# Sequence changes in a minibinder against a bacterial protein tyrosine phosphatase

The target was a bacterial protein tyrosine phosphatase.

Target sequence: MKILAVCLGNICRSPLAEGLLRREIETRGLDWEVASGGTAGYHTGNPPDPRSIAVARENGLDISEQRSHRVTVEDLENFDIVFGMDRQNVKDLMARAATEEQRRKIHLFLDYAGLQETDGPDVFDPYYDDHAYAGVFELVQRAAENTVGRLLSAY

Starting binder sequence: GERPLKKLYIKGIKKTSGDLVIEIRDEEGKKLFQIEASKLKKLDPELYRKIKEAHEKGEPVRDEKIIRRLVDLIREKGLADPGDIEEMYAR

Backbone model:
């Protein structure tokens, strides 16, 4: 299983999702792969936002070695399932997809996690609000746990 | 360059810290690029001042000359992937 988590810039939200999905996968002893990317590439090659790194470390997670990557059509071919952090990410991914098979892989993260009605539909973009990172981390953690649980049931 | 740009605008947005972020958006409001105003000030102080002046008036920048100067700076300094830059042009 190859999982791709996607947000706009790949520095705030999807690095947390990658790290939290990877932790859940490892905790369950699964041999799955996780990566993250952005619909835009103006942060390509950068580490995650320092505030995301900080909130992750406060919760025992080290994401500091991740580097921002712009999502390509090849990624949509090579990954088995793709999660957009918000509806705009999903729209952009759908537009980038070249085939119906690739489009079927794309899901809204909180919808797939069963959290859309209570917490969604979107993972809030915390870039402009220093106070939002703890809440975003907590939400993404719950979504990652639910997502891995759902994927295990489906496979 | 000579290629026609999309209909774009530049908008300043303050973070809760008070720091200013400069965005390029298309006509639908989609964010195509962002940069910290402090970084722009170091790279091109005159361009920074023009954009900051518009921001202080609460006005987006729609002047094609100013927008093209920012797009050229992004390309020259490698501030975005080629794919992001291509989204700024009409063709």
């Amino acid at each position: 299983m190859k999982i791709l988590a996607v947000c706009l810039g790949n520095i705030c939200r999807s690095p947390l999702a990658e790290g939290l999905l990877r932790r859940e996968i490892e905790t369950r002893g699964l041999d799955w792969e996780v990566a993250s990317g952005g619909t835009a590439g103006y942060h390509t090659g950068n580490p995650p936002d320092p505030r995301s790194i900080a909130v992750a470390r406060e919760n025992g997670l080290d994401i500091s070695e991740q580097r921002s990557h712009r999502v390509t059509v090849e990624d949509l071919e090579n990954f088995d399932i793709v999660f957009g952090m918000d509806r705009q990410n999903v729209k952009d991914l759908m537009a980038r997809a070249a085939t119906e098979e690739q489009r079927r892989k794309i899901h809204l993260f909180l919808d797939y996690a069963g959290l859309q009605e209570t917490d969604g539909p979107d993972v809030f973009d915390p870039y402009y609000d220093d106070h939002a990172y703890a809440g975003v981390f907590e939400l993404v953690q719950r979504a990652a746990e639910n997502t891995v649980g759902r994927l295990l049931s489906a496979y | 360059g000579e290629r026609p740009l999309k209909k774009l605008y530049i908008k300043g947005i303050k973070k809760t810290s008070g720091d200013l972020v400069i965005e390029i958006r298309d006509e639908e409001g989609k964010k195509l690029f962002q940069i910290e105003a402090s970084k722009l000030k170091k790279l091109d102080p005159e361009l920074y001042r023009k954009i900051k002046e518009a921001h202080e008036k609460g006005e987006p920048v729609r002047d094609e000359k100013i927008i093209r100067r920012l797009v050229d700076l992004i390309r020259e300094k490698g501030l975005a992937d080629p794919g992001d830059i291509e989204e700024m042009y009409a063709r």

All structures and binding outcomes were computed predictions, not measurements.

## Trial 1: K15F and E87Q

In the starting binder, the first parent, strand 1 residue K15 packed against target Y127 and Y128 near the like-charged R51, while E87 in helix 4 grazed target R70 and R96. Predicted binding was far weaker than the parent's. No reliable pose emerged, and the two changes could not be separated.

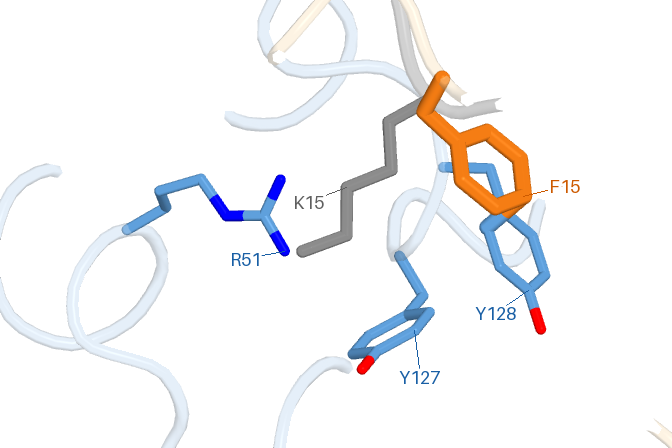
K15F beside target R51, Y127 and Y128, with the old side chain gray, the new one orange and target residues blue. These views use one predicted model apiece and draw its polar contacts as dashes; some don't hold up in repeat predictions, and the text doesn't count them.

## Trial 2: S17A and E23R

Binder loop residue S17 brushed target D130, and E23 in strand 2 hydrogen-bonded to target Y128. The changes made a much looser predicted partner. The complex was not confidently modelled, but reversing the charge of a hydrogen-bond acceptor beside Y128 was a plausible cause.

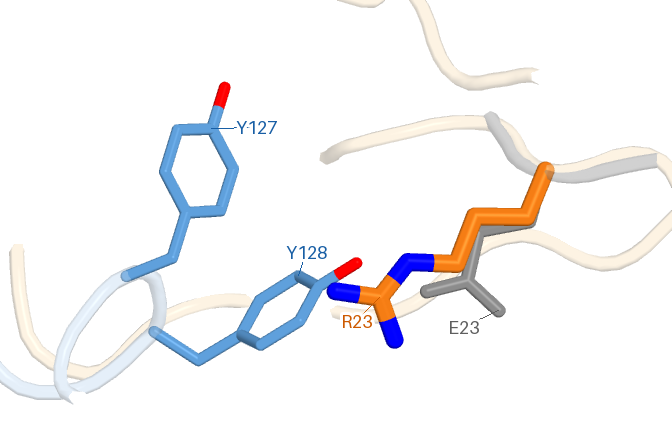
E23R, overlaid on the parent's pose, with target Y127 and Y128.

## Trial 3: Q34H

Binder Q34 in strand 3 lay against target Y42 and Y127 and hydrogen-bonded to H43 and Y128. The variant was predicted to hold the target more tightly and became the parent. H34 gave up the Y128 bond but kept the other contacts and added packing against H43, suggesting that a ring suited these aromatic surroundings. Binder K30 and K31 also gained packing against target Q88 and L8, respectively.

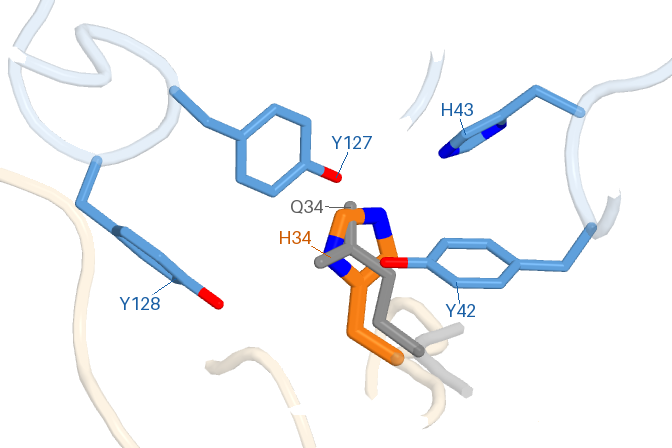
Q34H among target Y42, H43, Y127 and Y128.

## Trial 4: E87Q

In the new parent, E87 formed salt bridges with target R70 and R96. The variant's modelled grip loosened. Q87 only grazed R70, and binder K31 left target L8. The neutral amide probably could not replace a carboxylate beside two arginines.

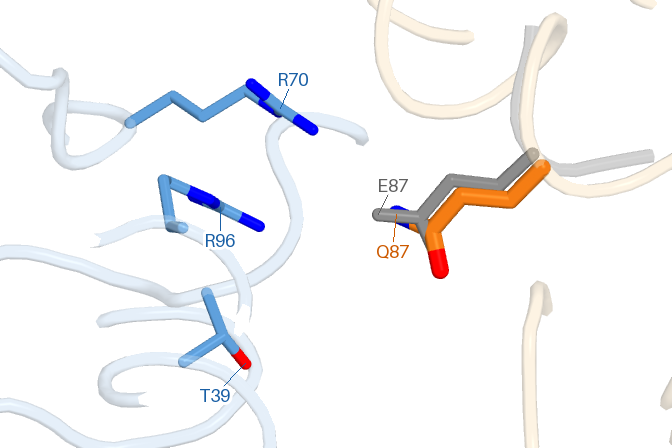
E87Q with target T39, R70 and R96.

## Trial 5: L73F and G83E

Binder L73 in helix 3 had no persistent target contact, and G83 in helix 4 scarcely reached target R70. With both changes in place, computed binding was stronger, and both were carried forward. E83 packed against R70, while F73 stayed off the interface. Binder K31 lost its packing against target L8, and binder D84 its bond to the target Y42 backbone. An acid near R70 was the likelier benefit, although neither change was tested alone.

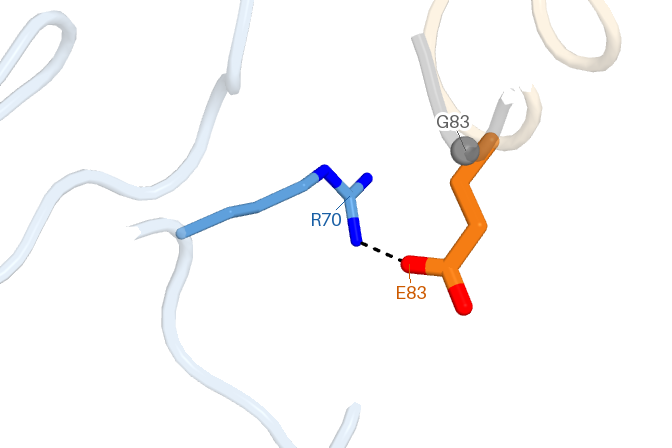
G83E beside target R70.

## Trial 6: K15I and K31Q

Binder K15 rested on target Y127 and Y128, and loop residue K31 hydrogen-bonded to Y128. The variant was predicted to be a much poorer binder than the parent. Q31 contacted target L8, Y42 and Y128, but I15 retained only Y128. Binder E36 lost its bond to Y127, and binder T16 lost its backbone bond to Y128 while gaining a bond to target D130. The losses along the tyrosine pair apparently outweighed the gains.

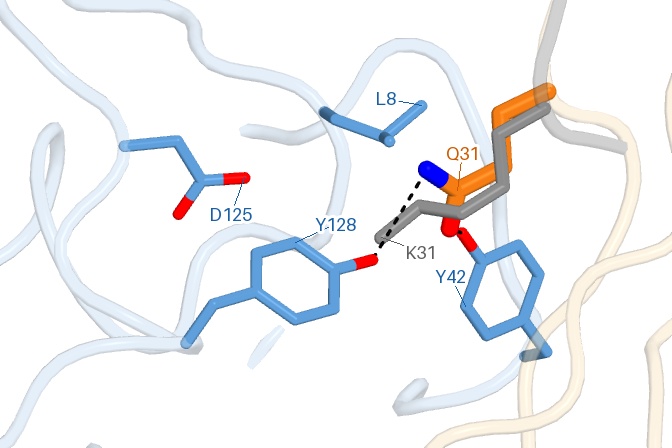
K31Q with target L8, Y42, D125 and Y128.

## Trial 7: T16I and E23I

Binder loop residue T16 paired backbone to backbone with target Y128, touched D129 and bonded to the D130 backbone; binder E23 bonded to Y128. Predicted binding strength fell far below the parent's. No dependable pose was obtained, though isoleucine's inability to form side-chain hydrogen bonds may have mattered at either site.

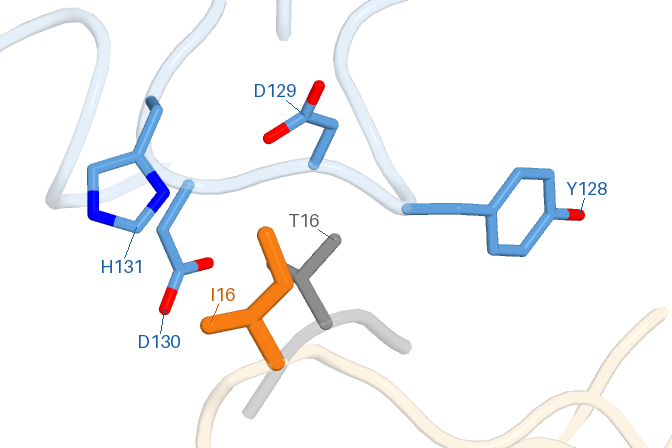
T16I with target Y128, D129, D130 and H131.

## Trial 8: K15M

This change removed the charge of binder K15, which lay across target Y127 and Y128 near R51. It yielded a looser partner in the model. Like isoleucine, methionine kept only the Y128 contact, and the bond from binder E36 to Y127 again disappeared. Lysine may have held E36 and Y127 in position, a benefit exceeding any repulsion from R51.

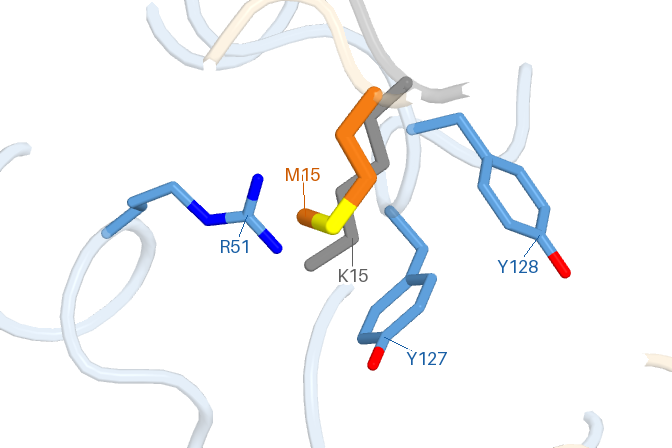
K15M with target R51, Y127 and Y128.

## Trial 9: E36D and L79K

Binder E36 in strand 3 hydrogen-bonded to target Y127, and loop residue L79 lightly touched target Y42. The variant was expected to hold the target far more weakly. Its placement was uncertain; aspartate may have been too short to reach Y127, or lysine poorly tolerated near Y42.

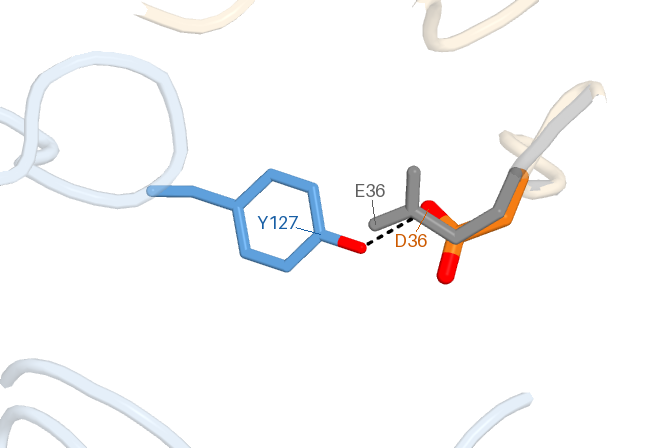
E36D beside target Y127.

## Trial 10: F33Y

Binder F33 in strand 3 packed against target Y42. The predicted grip loosened. Y33 kept that contact and binder D84 regained its bond to the Y42 backbone, while binder D81 lost its packing against target R70. These shifts did not clearly explain the cost of the added hydroxyl.

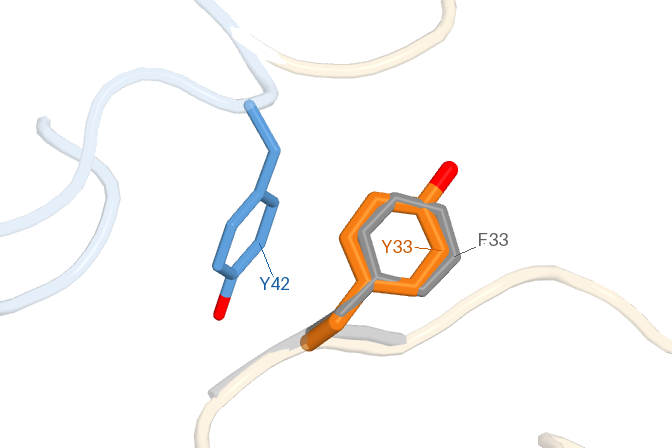
F33Y beside target Y42.

## Trial 11: I13V and P82E

Binder I13 in strand 1 leaned on target Y128, whereas P82 in helix 4 made no lasting target contact. With these changes, predicted binding was stronger, and the variant became the parent. V13 still touched Y128, and E82 had no stable partner. Binder D81 exchanged its target T44 bond and R70 packing for an R70 salt bridge. Binder E83 gained a salt bridge to target R96, and binder D84 recovered its Y42 backbone bond, although binder A80 left Y42. Replacing proline may have let the neighboring acids settle differently, but a contribution from V13 could not be excluded.

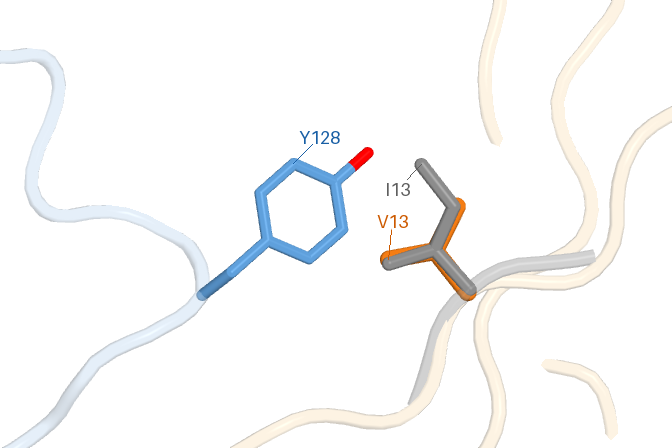
I13V beside target Y128.

## Trial 12: D84N

Binder D84 in helix 4 packed against target G41 and Y42, bonded to their backbones and formed a salt bridge with R70. D84N was predicted to be a far poorer binder, and it had no trustworthy pose. Because asparagine nearly matches aspartate in size, the result pointed to a need for the carboxylate.

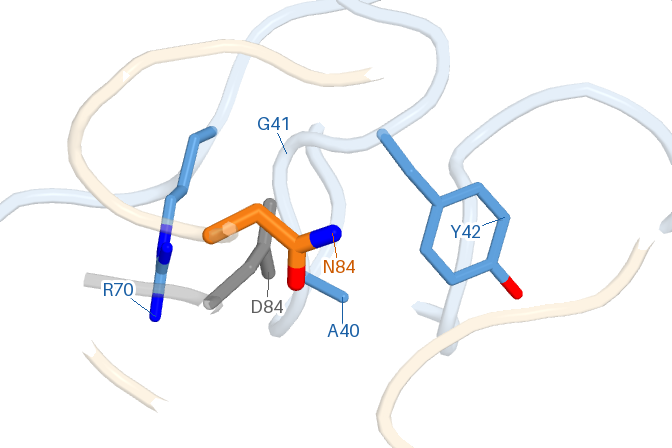
D84N with target A40, G41, Y42 and R70.

## Trial 13: D19E and K31V

Binder D19 in strand 2 had no consistent target contact, while K31 touched target L8 and bonded to Y128. Computed binding strength was lower than the parent's. E19 remained uninvolved, and V31 merely brushed target Y42. Binder K30 left target Q88, while binder A80 regained Y42. Valine probably lacked lysine's reach and hydrogen-bond donor, though its effect was not isolated.

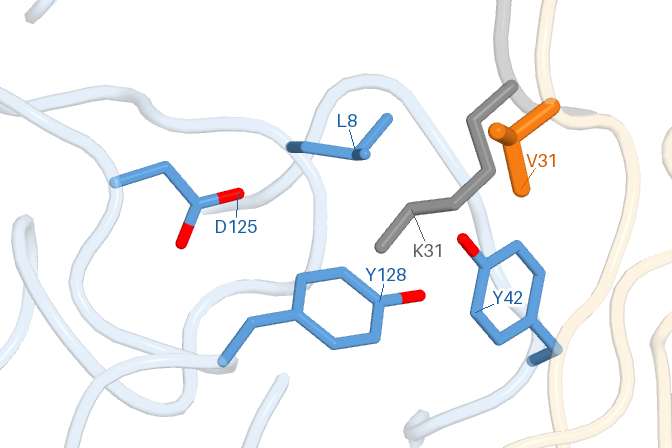
K31V with target L8, Y42, D125 and Y128.

## Trial 14: T16K and D84N

Binder T16 engaged target Y128 through D130, and binder D84 engaged target G41, Y42 and R70. The changes produced a much looser modelled partner. K16 lost the D130 backbone bond, and N84 lost the R70 salt bridge and G41 backbone bond. Gains elsewhere, including a salt bridge from binder E87 to R70, apparently did not compensate. Given trial 12, D84N could have sufficed to cause the decline.

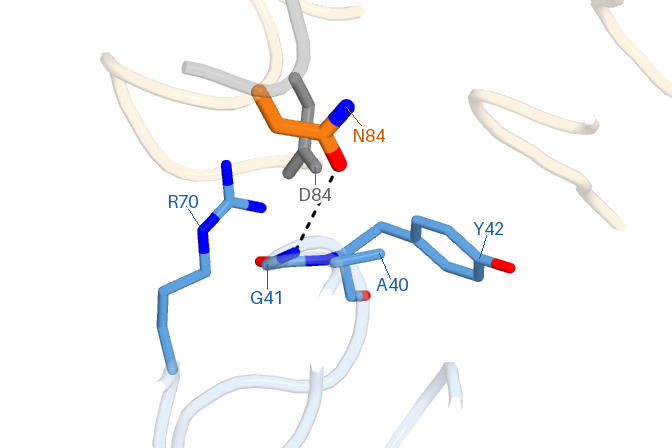
D84N beside target A40, G41, Y42 and R70.

## Trial 15: V21Y and D84F

Binder V21 in strand 2 sat against target Y127 and Y128, while binder D84 linked the target G41–Y42 backbone to R70. The computed grip loosened greatly, and no convincing pose was found. Loss of the carboxylate was a likely cause, possibly compounded by crowding from either new ring.

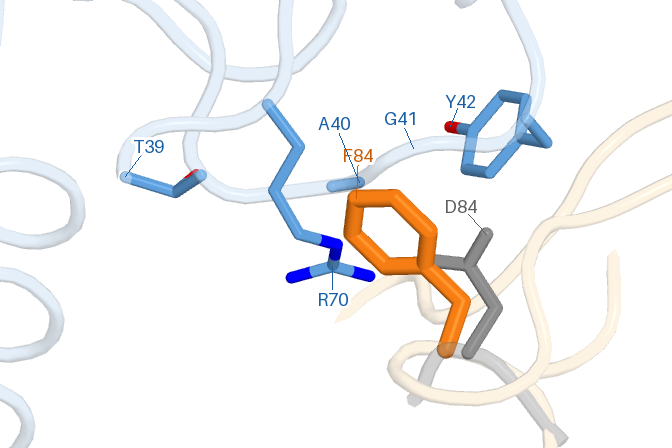
D84F, overlaid on the parent's pose, with target T39, A40, G41, Y42 and R70.

## Trial 16: D81E and D84S

Binder loop residue D81 and nearby D84 each touched target G41 and formed a salt bridge with R70. With both replaced, predicted binding was far weaker than the parent's. The pose was unresolved. Serine's lack of charge fitted the other D84 results, leaving the effect of the longer E81 unknown.

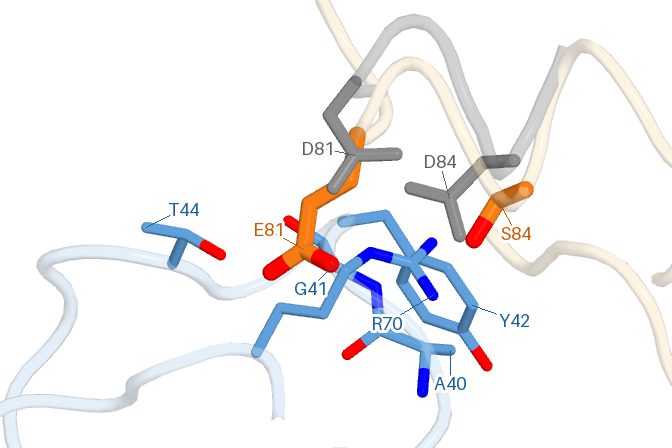
D84S and D81E, overlaid on the parent's pose, with target A40, G41, Y42, T44 and R70.

## The design combining I13V, Q34H, L73F, P82E and G83E

The best design came from trial 11 and was predicted to bind far more strongly than the starting binder, with a confidently modelled interface.

Final sequence: GERPLKKLYIKGVKKTSGDLVIEIRDEEGKKLFHIEASKLKKLDPELYRKIKEAHEKGEPVRDEKIIRRLVDFIREKGLADEEDIEEMYAR

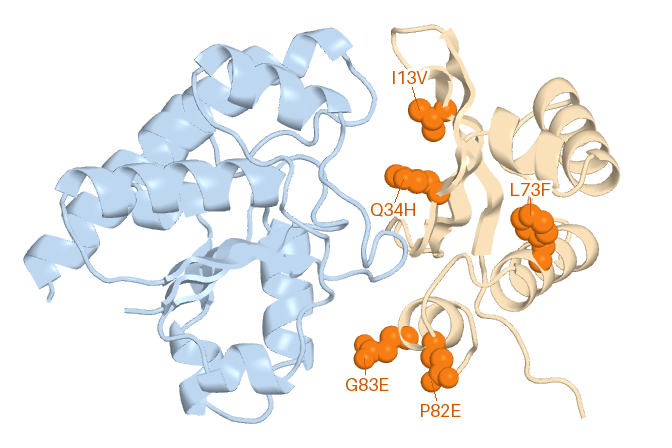
The final complex, with the target pale blue, the binder pale orange and side chains differing from the start as orange spheres.

The predictions favored a binder that surrounded target Y42, H43, Y127 and Y128 with packing groups and hydrogen-bond partners. Compact hydrophobic side chains at binder positions 13 and 21, phenylalanine at 33 and histidine at 34 supplied packing, as did K15 despite nearby target R51. Binder T16, E23, K31 and E36 supplied hydrogen bonds, and K30 paired with target D92. The models also favored acids at binder positions 81, 83 and 84 facing target R70 and R96, especially D84, which additionally bonded to the target backbone.

The single changes to avoid, by prediction, were neutralizing D84 or E87, replacing K15 with methionine and adding a hydroxyl to F33. Altering the polar side chains at 16, 23, 31 or 36 also appeared unfavorable, although that evidence came only from paired changes.